This site asks a binder to cover hydrophobic side chains, including a tryptophan and two methionines, while also satisfying the charged residues and polar loops around them. The target is a Burkholderiales protein of the glyoxalase/bleomycin resistance protein/dioxygenase superfamily. All structures and binding effects here were computed; none was measured.

Target sequence: MQTKINWFEIPSNDFARATRFYETLFDTTLRIEGATADLMQMAIFTSPDGDTCGCITHSEHQKPSSNGTMVYLDAGASIDTVIQRITPAGGKVYVPKTQLPDDIGYMAHFVDTEGNLIGLHAMH

Starting nanobody: EVQLVESGGGLVQAGGSLRLSCAASGFDFFILMATWYRQAPGKEREWVAAIHHHGSTAYADSVKGRFTISRDNSKNTVYLQMNSLKPEDTAVYYCNVLVLLRSKKVESYWGQGTQVTVSS

The predicted pose of the binder on its target:
Amino acid sequence: MQTKINWFEIPSNDFARATRFYETLFDTTLRIEGATADLMQMAIFTSPDGDTCGCITHSEHQKPSSNGTMVYLDAGASIDTVIQRITPAGGKVYVPKTQLPDDIGYMAHFVDTEGNLIGLHAMH
Amino acid sequence: EVQLVESGGGLVQAGGSLRLSCAASGFDFFILMATWYRQAPGKEREWVAAIHHHGSTAYADSVKGRFTISRDNSKNTVYLQMNSLKPEDTAVYYCNVLVLLRSKKVESYWGQGTQVTVSS
Repeated sequence: MQTKINWFEIPSNDFARATRFYETLFDTTLRIEGATADLMQMAIFTSPDGDTCGCITHSEHQKPSSNGTMVYLDAGASIDTVIQRITPAGGKVYVPKTQLPDDIGYMAHFVDTEGNLIGLHAMH
Repeated sequence: EVQLVESGGGLVQAGGSLRLSCAASGFDFFILMATWYRQAPGKEREWVAAIHHHGSTAYADSVKGRFTISRDNSKNTVYLQMNSLKPEDTAVYYCNVLVLLRSKKVESYWGQGTQVTVSS
């Protein structure tokens, strides 16, 4: 039996701003679920085949922080493609592109528009 | 597939209370968010209350302080406690659940509705 992540959540203070940031970073559209714009909503990371892995959420009880659990998001074919979008989208590169040992790829860290510290990983 | 059954509706006098239930059944699902909606005759469906899986709740202004949404994960059931009912609360109440399936798909399911009628 292997341990896997079934679901992650990235908290936001400004749901629309956070959603736009991640849509820009990954050149994608997140699936919005919830009642209305003034109500609790989720922006779901959805792959082309319909699989999901987590969401951006807005909650009075979960606030953005750089001190929480770090998730490393898959940057796809090239980590450079995602990294170059961070600053223009309103984020900040925290740890620049770093080659990992033993051919396990590259990583980076960024701070999103909400103040969360997030990792990126890709093989190239 | 997930099936939803709403219950608990009925006729009640103004000032009274009702508790609606939305029981979800099926294989291997996790409710991410549940929302109660209502629709009065000749009107658009409106949201009433929502609950996120980590416990955060939100309410429409028209029901704040009178309605309470809750859930019992052991029964996969979402509740709407409706107190101090008014004639304008008369509507068919619908439960919606957004679920994470074992397949990693996220799907939305609706119940068929339960009638609430509040007499003056």

Numbering is sequential along each chain, not by an antibody scheme. Initially, CDR1 lay against target W7, M40 and M42, CDR2 reached from those methionines to E9 and S59, and CDR3 met W7, R31, E33 and the D49–T52 loop.

## Mutant 1: K104H/V106W

Binder K104 hydrogen-bonded to target N6 and T52, while V106 sat among target W7, R31, I44 and T52. K104H/V106W was predicted to leave the nanobody far less able to bind. No reliable pose emerged, so contacts could not explain the loss, though tryptophan may have been too bulky.

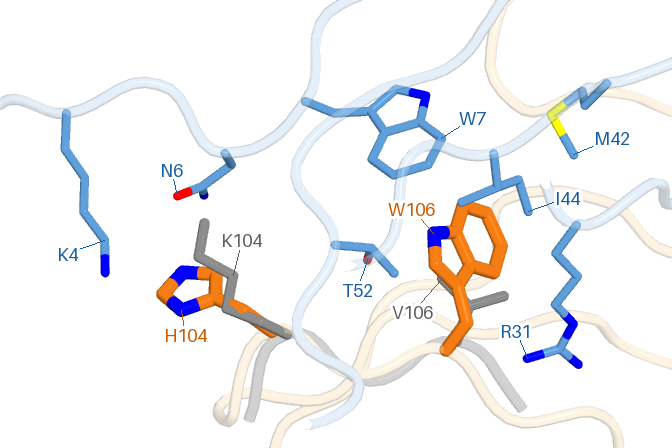
V106W and K104H near target N6, W7, R31 and T52, with old side chains gray, new ones orange and target residues blue. Each close-up shows one of several predicted models, with close polar atoms joined by dashes; only those that persist from model to model count as bonds in the text.

## Mutant 2: S56H/L98I

Binder S56 touched target M40, and L98 touched target E33 and M42. The computed verdict on S56H/L98I was reduced binding. The histidine added target H61, while the isoleucine kept only E33. Either substitution could have been responsible.

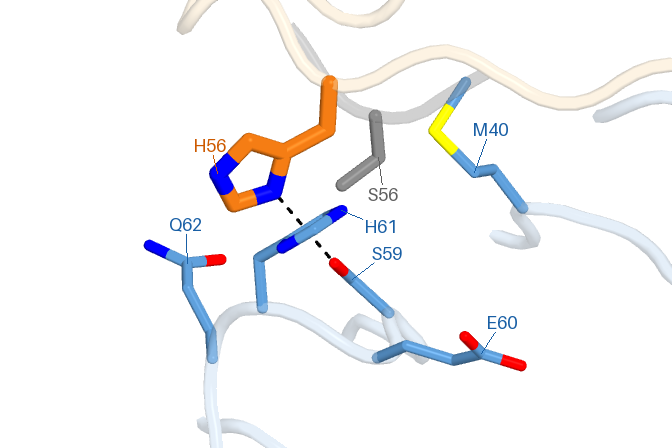
S56H beside target M40, S59 and H61.

## Mutant 3: S56D

S56D placed an acid where the serine had met target M40. It tightened the modelled hold and was carried forward. The aspartate hydrogen-bonded to target S59 and the E60 backbone, and binder H54 gained a bond to target E9. A short carboxylate probably suited this loop's hydrogen-bond donors.

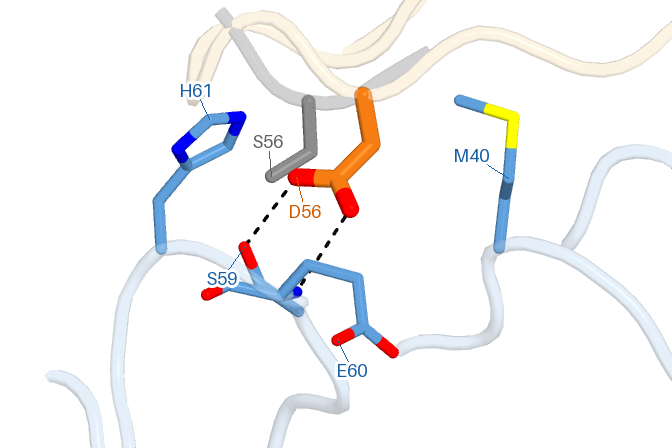
S56D beside target M40, S59 and E60.

## Mutant 4: L98G

L98G removed a CDR3 side chain that rested on target E33. The upshot was far worse predicted binding than the best design so far. Glycine made no lasting contact, and binder M33 lost target A35. Leucine may have both filled space and steadied the base of CDR3.

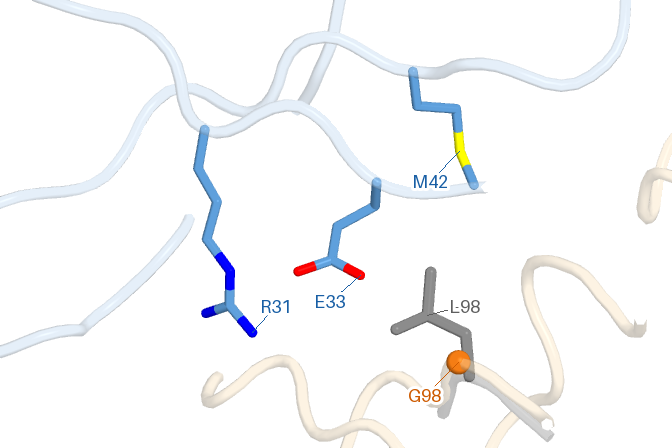
L98G near target R31, E33 and M42.

## Mutant 5: A50S/K104I

Binder A50 touched target M40, while K104 lay against target D51 and bonded to N6 and T52. For A50S/K104I, predicted affinity declined. Serine kept M40, and isoleucine kept the main-chain bonds to T52 but lost the N6 bond and D51 contact. Binder W47 also shifted from target T36 and L39 to A35, so the cost could have arisen in either region.

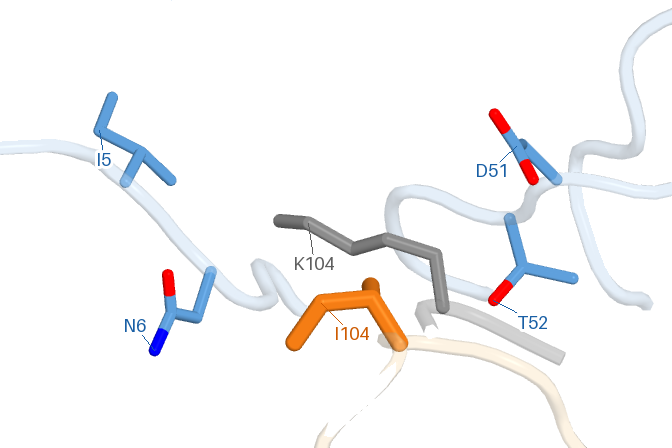
K104I beside target N6, D51 and T52.

## Mutant 6: G55Y/D56N

Binder G55 grazed target H61, and D56 bonded to target S59 and E60. When G55Y/D56N entered the best design so far, computed binding declined. Tyrosine found no stable partner. Asparagine bonded to S59 and H61 but not the E60 backbone, and binder H54 lost target E9. Losing either the carboxylate or glycine's backbone freedom may have mattered.

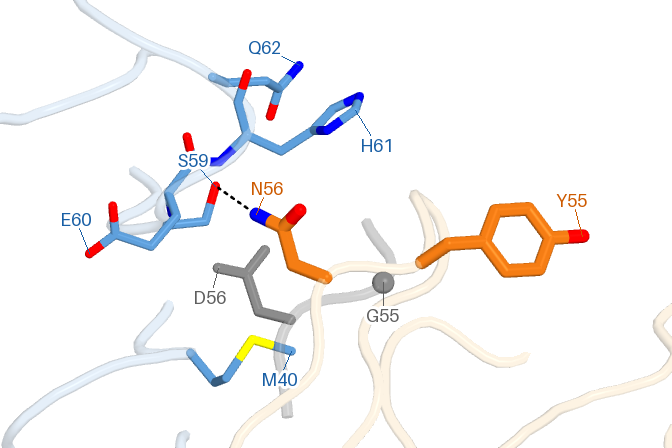
D56N and G55Y near target S59, E60 and H61.

## Mutant 7: L100R/S108R

Binder L100 leaned on target W7, while S108 had no consistent partner. L100R/S108R was predicted to make the nanobody better able to bind, and both substitutions were kept. R100 still covered W7 and added hydrogen bonds to target N6 and T52, while R108 formed a salt bridge with target E33. Arginine's long stem and polar tip plausibly suited both places, though their contributions were not separated.

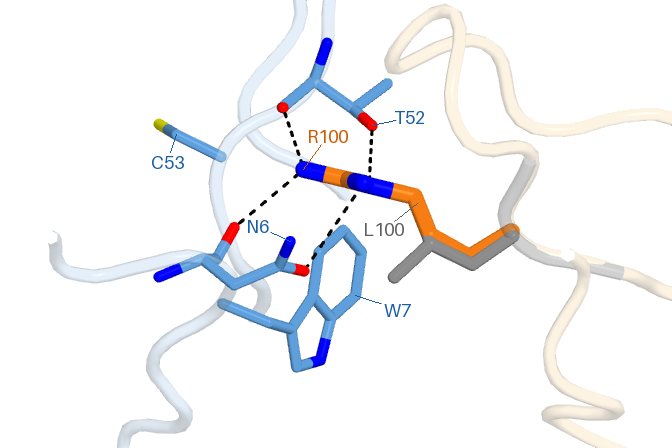
L100R beside target N6, W7 and T52.

## Mutant 8: D56M

Binder D56 now touched target M40 as well as bonding to S59 and E60. The verdict on D56M was lower predicted affinity. Methionine lay against target M40, S59 and H61 without hydrogen bonds, suggesting that nonpolar contact could not replace the aspartate's polar anchoring.

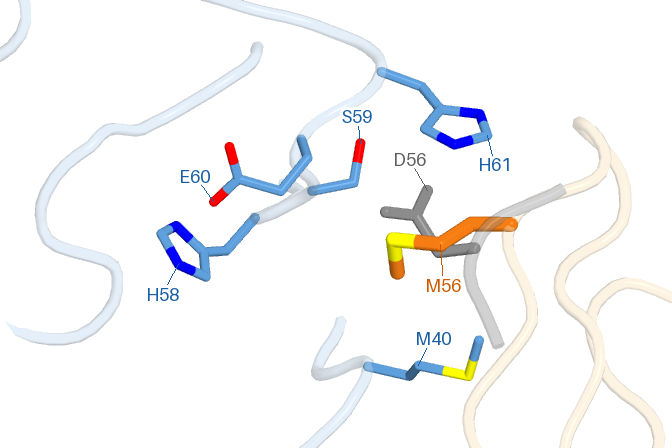
D56M near target M40, S59, E60 and H61.

## Mutant 9: L32W/I51Q

Binder L32 contacted target W7 and M42, while I51 only brushed target M40. L32W/I51Q left the modelled hold looser than in the best design so far. Both positions kept their partners, but binder V106 lost W7. The larger ring may have disturbed that packing, or glutamine may have unsettled the nanobody's core.

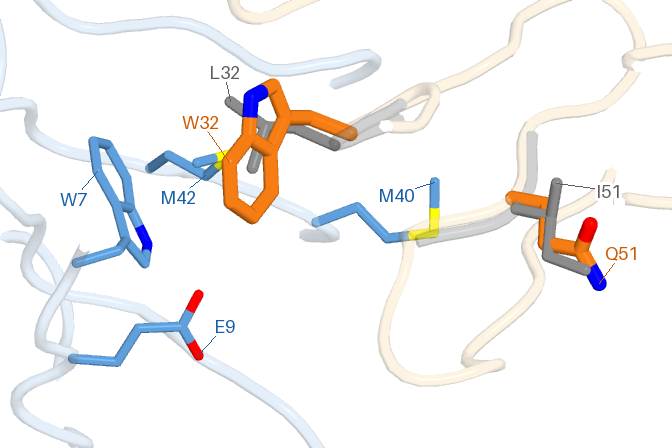
L32W and I51Q with target W7, M40 and M42.

## Mutant 10: H52I/D56V

H52I/D56V made two binder positions hydrophobic: the histidine against target M40 and M42, and the aspartate bonded to target S59 and E60. This mutant was expected to bind worse. Isoleucine retained both methionines, while valine touched M40 and target H61 without hydrogen bonding. As with D56M, the missing bonds were a likely cause.

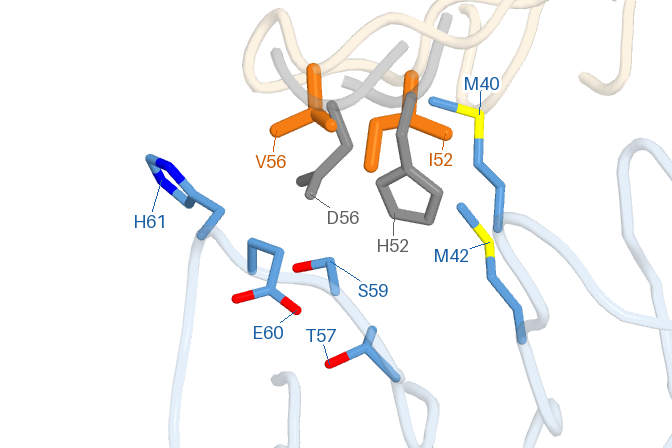
D56V and H52I near target M40, M42, S59 and H61.

## Mutant 11: H54S/D56H

Binder H54 bonded to target E9 and touched S59 and Q62, alongside the bonds from binder D56 to target S59 and E60. With H54S/D56H, computed affinity fell. Serine scarcely reached Q62, and the new histidine bonded to target H61 instead. That bond apparently did not repay those lost at both positions.

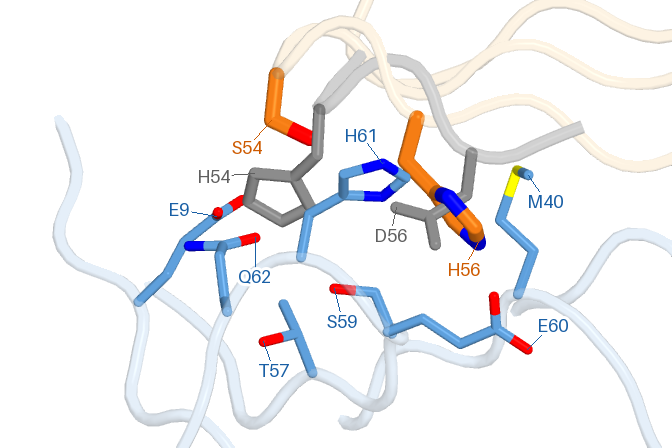
D56H and H54S near target E9, S59, H61 and Q62.

## Mutant 12: V106K

Binder V106 nestled among target W7, R31, I44 and T52. When V106K was introduced into the best design so far, predicted binding dropped sharply. Lysine gained a salt bridge to target E33 but lost W7, T52 and the main-chain bond to R31, and brought its charge near that arginine. Lost packing and repulsion probably outweighed the new pairing.

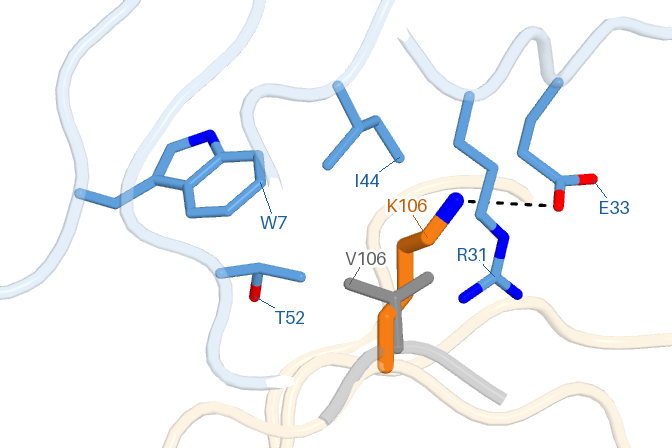
V106K among target W7, R31, E33 and I44.

## Mutant 13: F30M/R100L

Binder F30 had no regular contact, whereas R100 covered target W7 and bonded to N6 and T52. F30M/R100L was predicted to leave the nanobody less able to bind. Methionine just grazed W7, and the restored leucine kept only W7. This pointed to a role for the arginine's bonds, although F30M could have contributed.

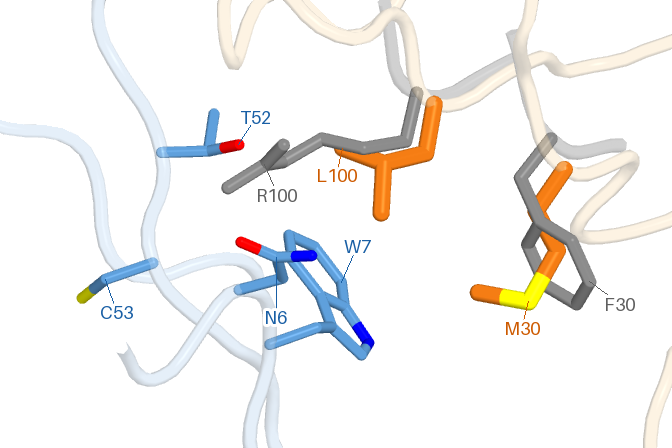
R100L and F30M with target N6, W7 and T52.

## Mutant 14: M33F/H52Q

Binder M33 lay on target G34, A35 and M40, and H52 on target M40 and M42. The computed verdict on M33F/H52Q was improved binding, and both were retained. Phenylalanine additionally reached target Q41 and M42, while glutamine kept M40 and bonded to the target H58 backbone. Binder T35 and R108 gained bonds to the target backbone at A35 and G34, respectively. Broader packing, new bonds or both may have helped.

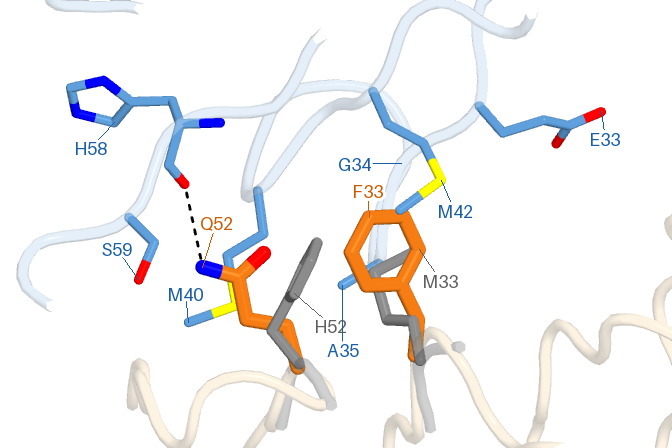
M33F and H52Q near target G34, A35, M40, M42 and H58.

## Mutant 15: D56Q/E107K

Binder D56 still bonded to target S59 and E60, and E107 lightly touched target R31. D56Q/E107K loosened the predicted hold. Glutamine preserved both bonds and lysine remained marginal, so contacts alone did not explain the result. Losing negative charge at either position may have been costly.

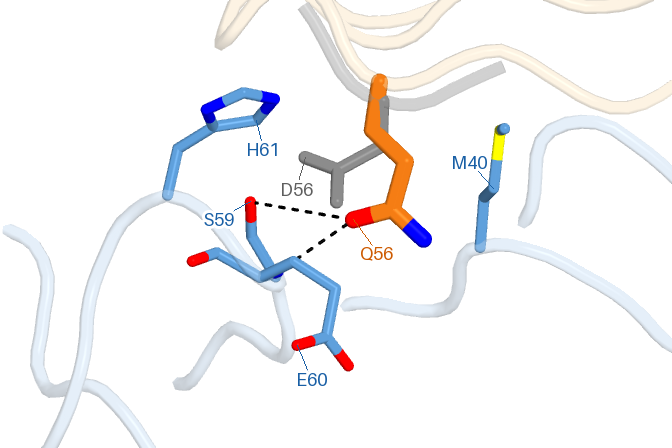
D56Q beside target M40, S59 and E60.

## The resulting design and what the target wants

The best design overall was mutant 14, carrying M33F/H52Q/S56D/L100R/S108R. It was predicted to bind far better than the starting nanobody, with a confidently modelled interface.

Final sequence: EVQLVESGGGLVQAGGSLRLSCAASGFDFFILFATWYRQAPGKEREWVAAIQHHGDTAYADSVKGRFTISRDNSKNTVYLQMNSLKPEDTAVYYCNVLVRLRSKKVERYWGQGTQVTVSS

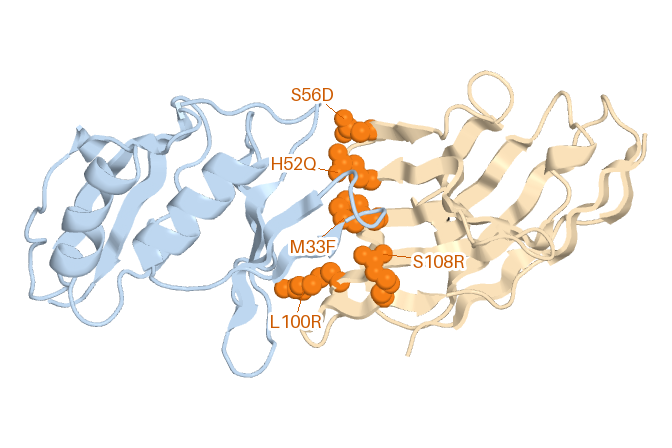
The final complex, with the target pale blue, the binder pale orange and side chains changed from the start as orange spheres.

The predictions favored a hydrophobic center ringed by polar anchors. On the binder, that meant aromatic F33 over target M40 and M42, paired with hydrogen-bonding Q52, and a short acid at 56 facing target S59 and E60. In CDR3, they favored leucine at 98, compact nonpolar valine at 106, and the arginine pair at 100 and 108, reaching target N6, W7, T52 and E33. Binder L32, H54 and K104 also looked worth keeping, though each was changed only in a double mutant.

The clearest things to avoid were glycine at 98, lysine at 106 and the K104H/V106W combination. Every mutant that replaced binder D56 also lost predicted affinity, even when an amide preserved its hydrogen bonds.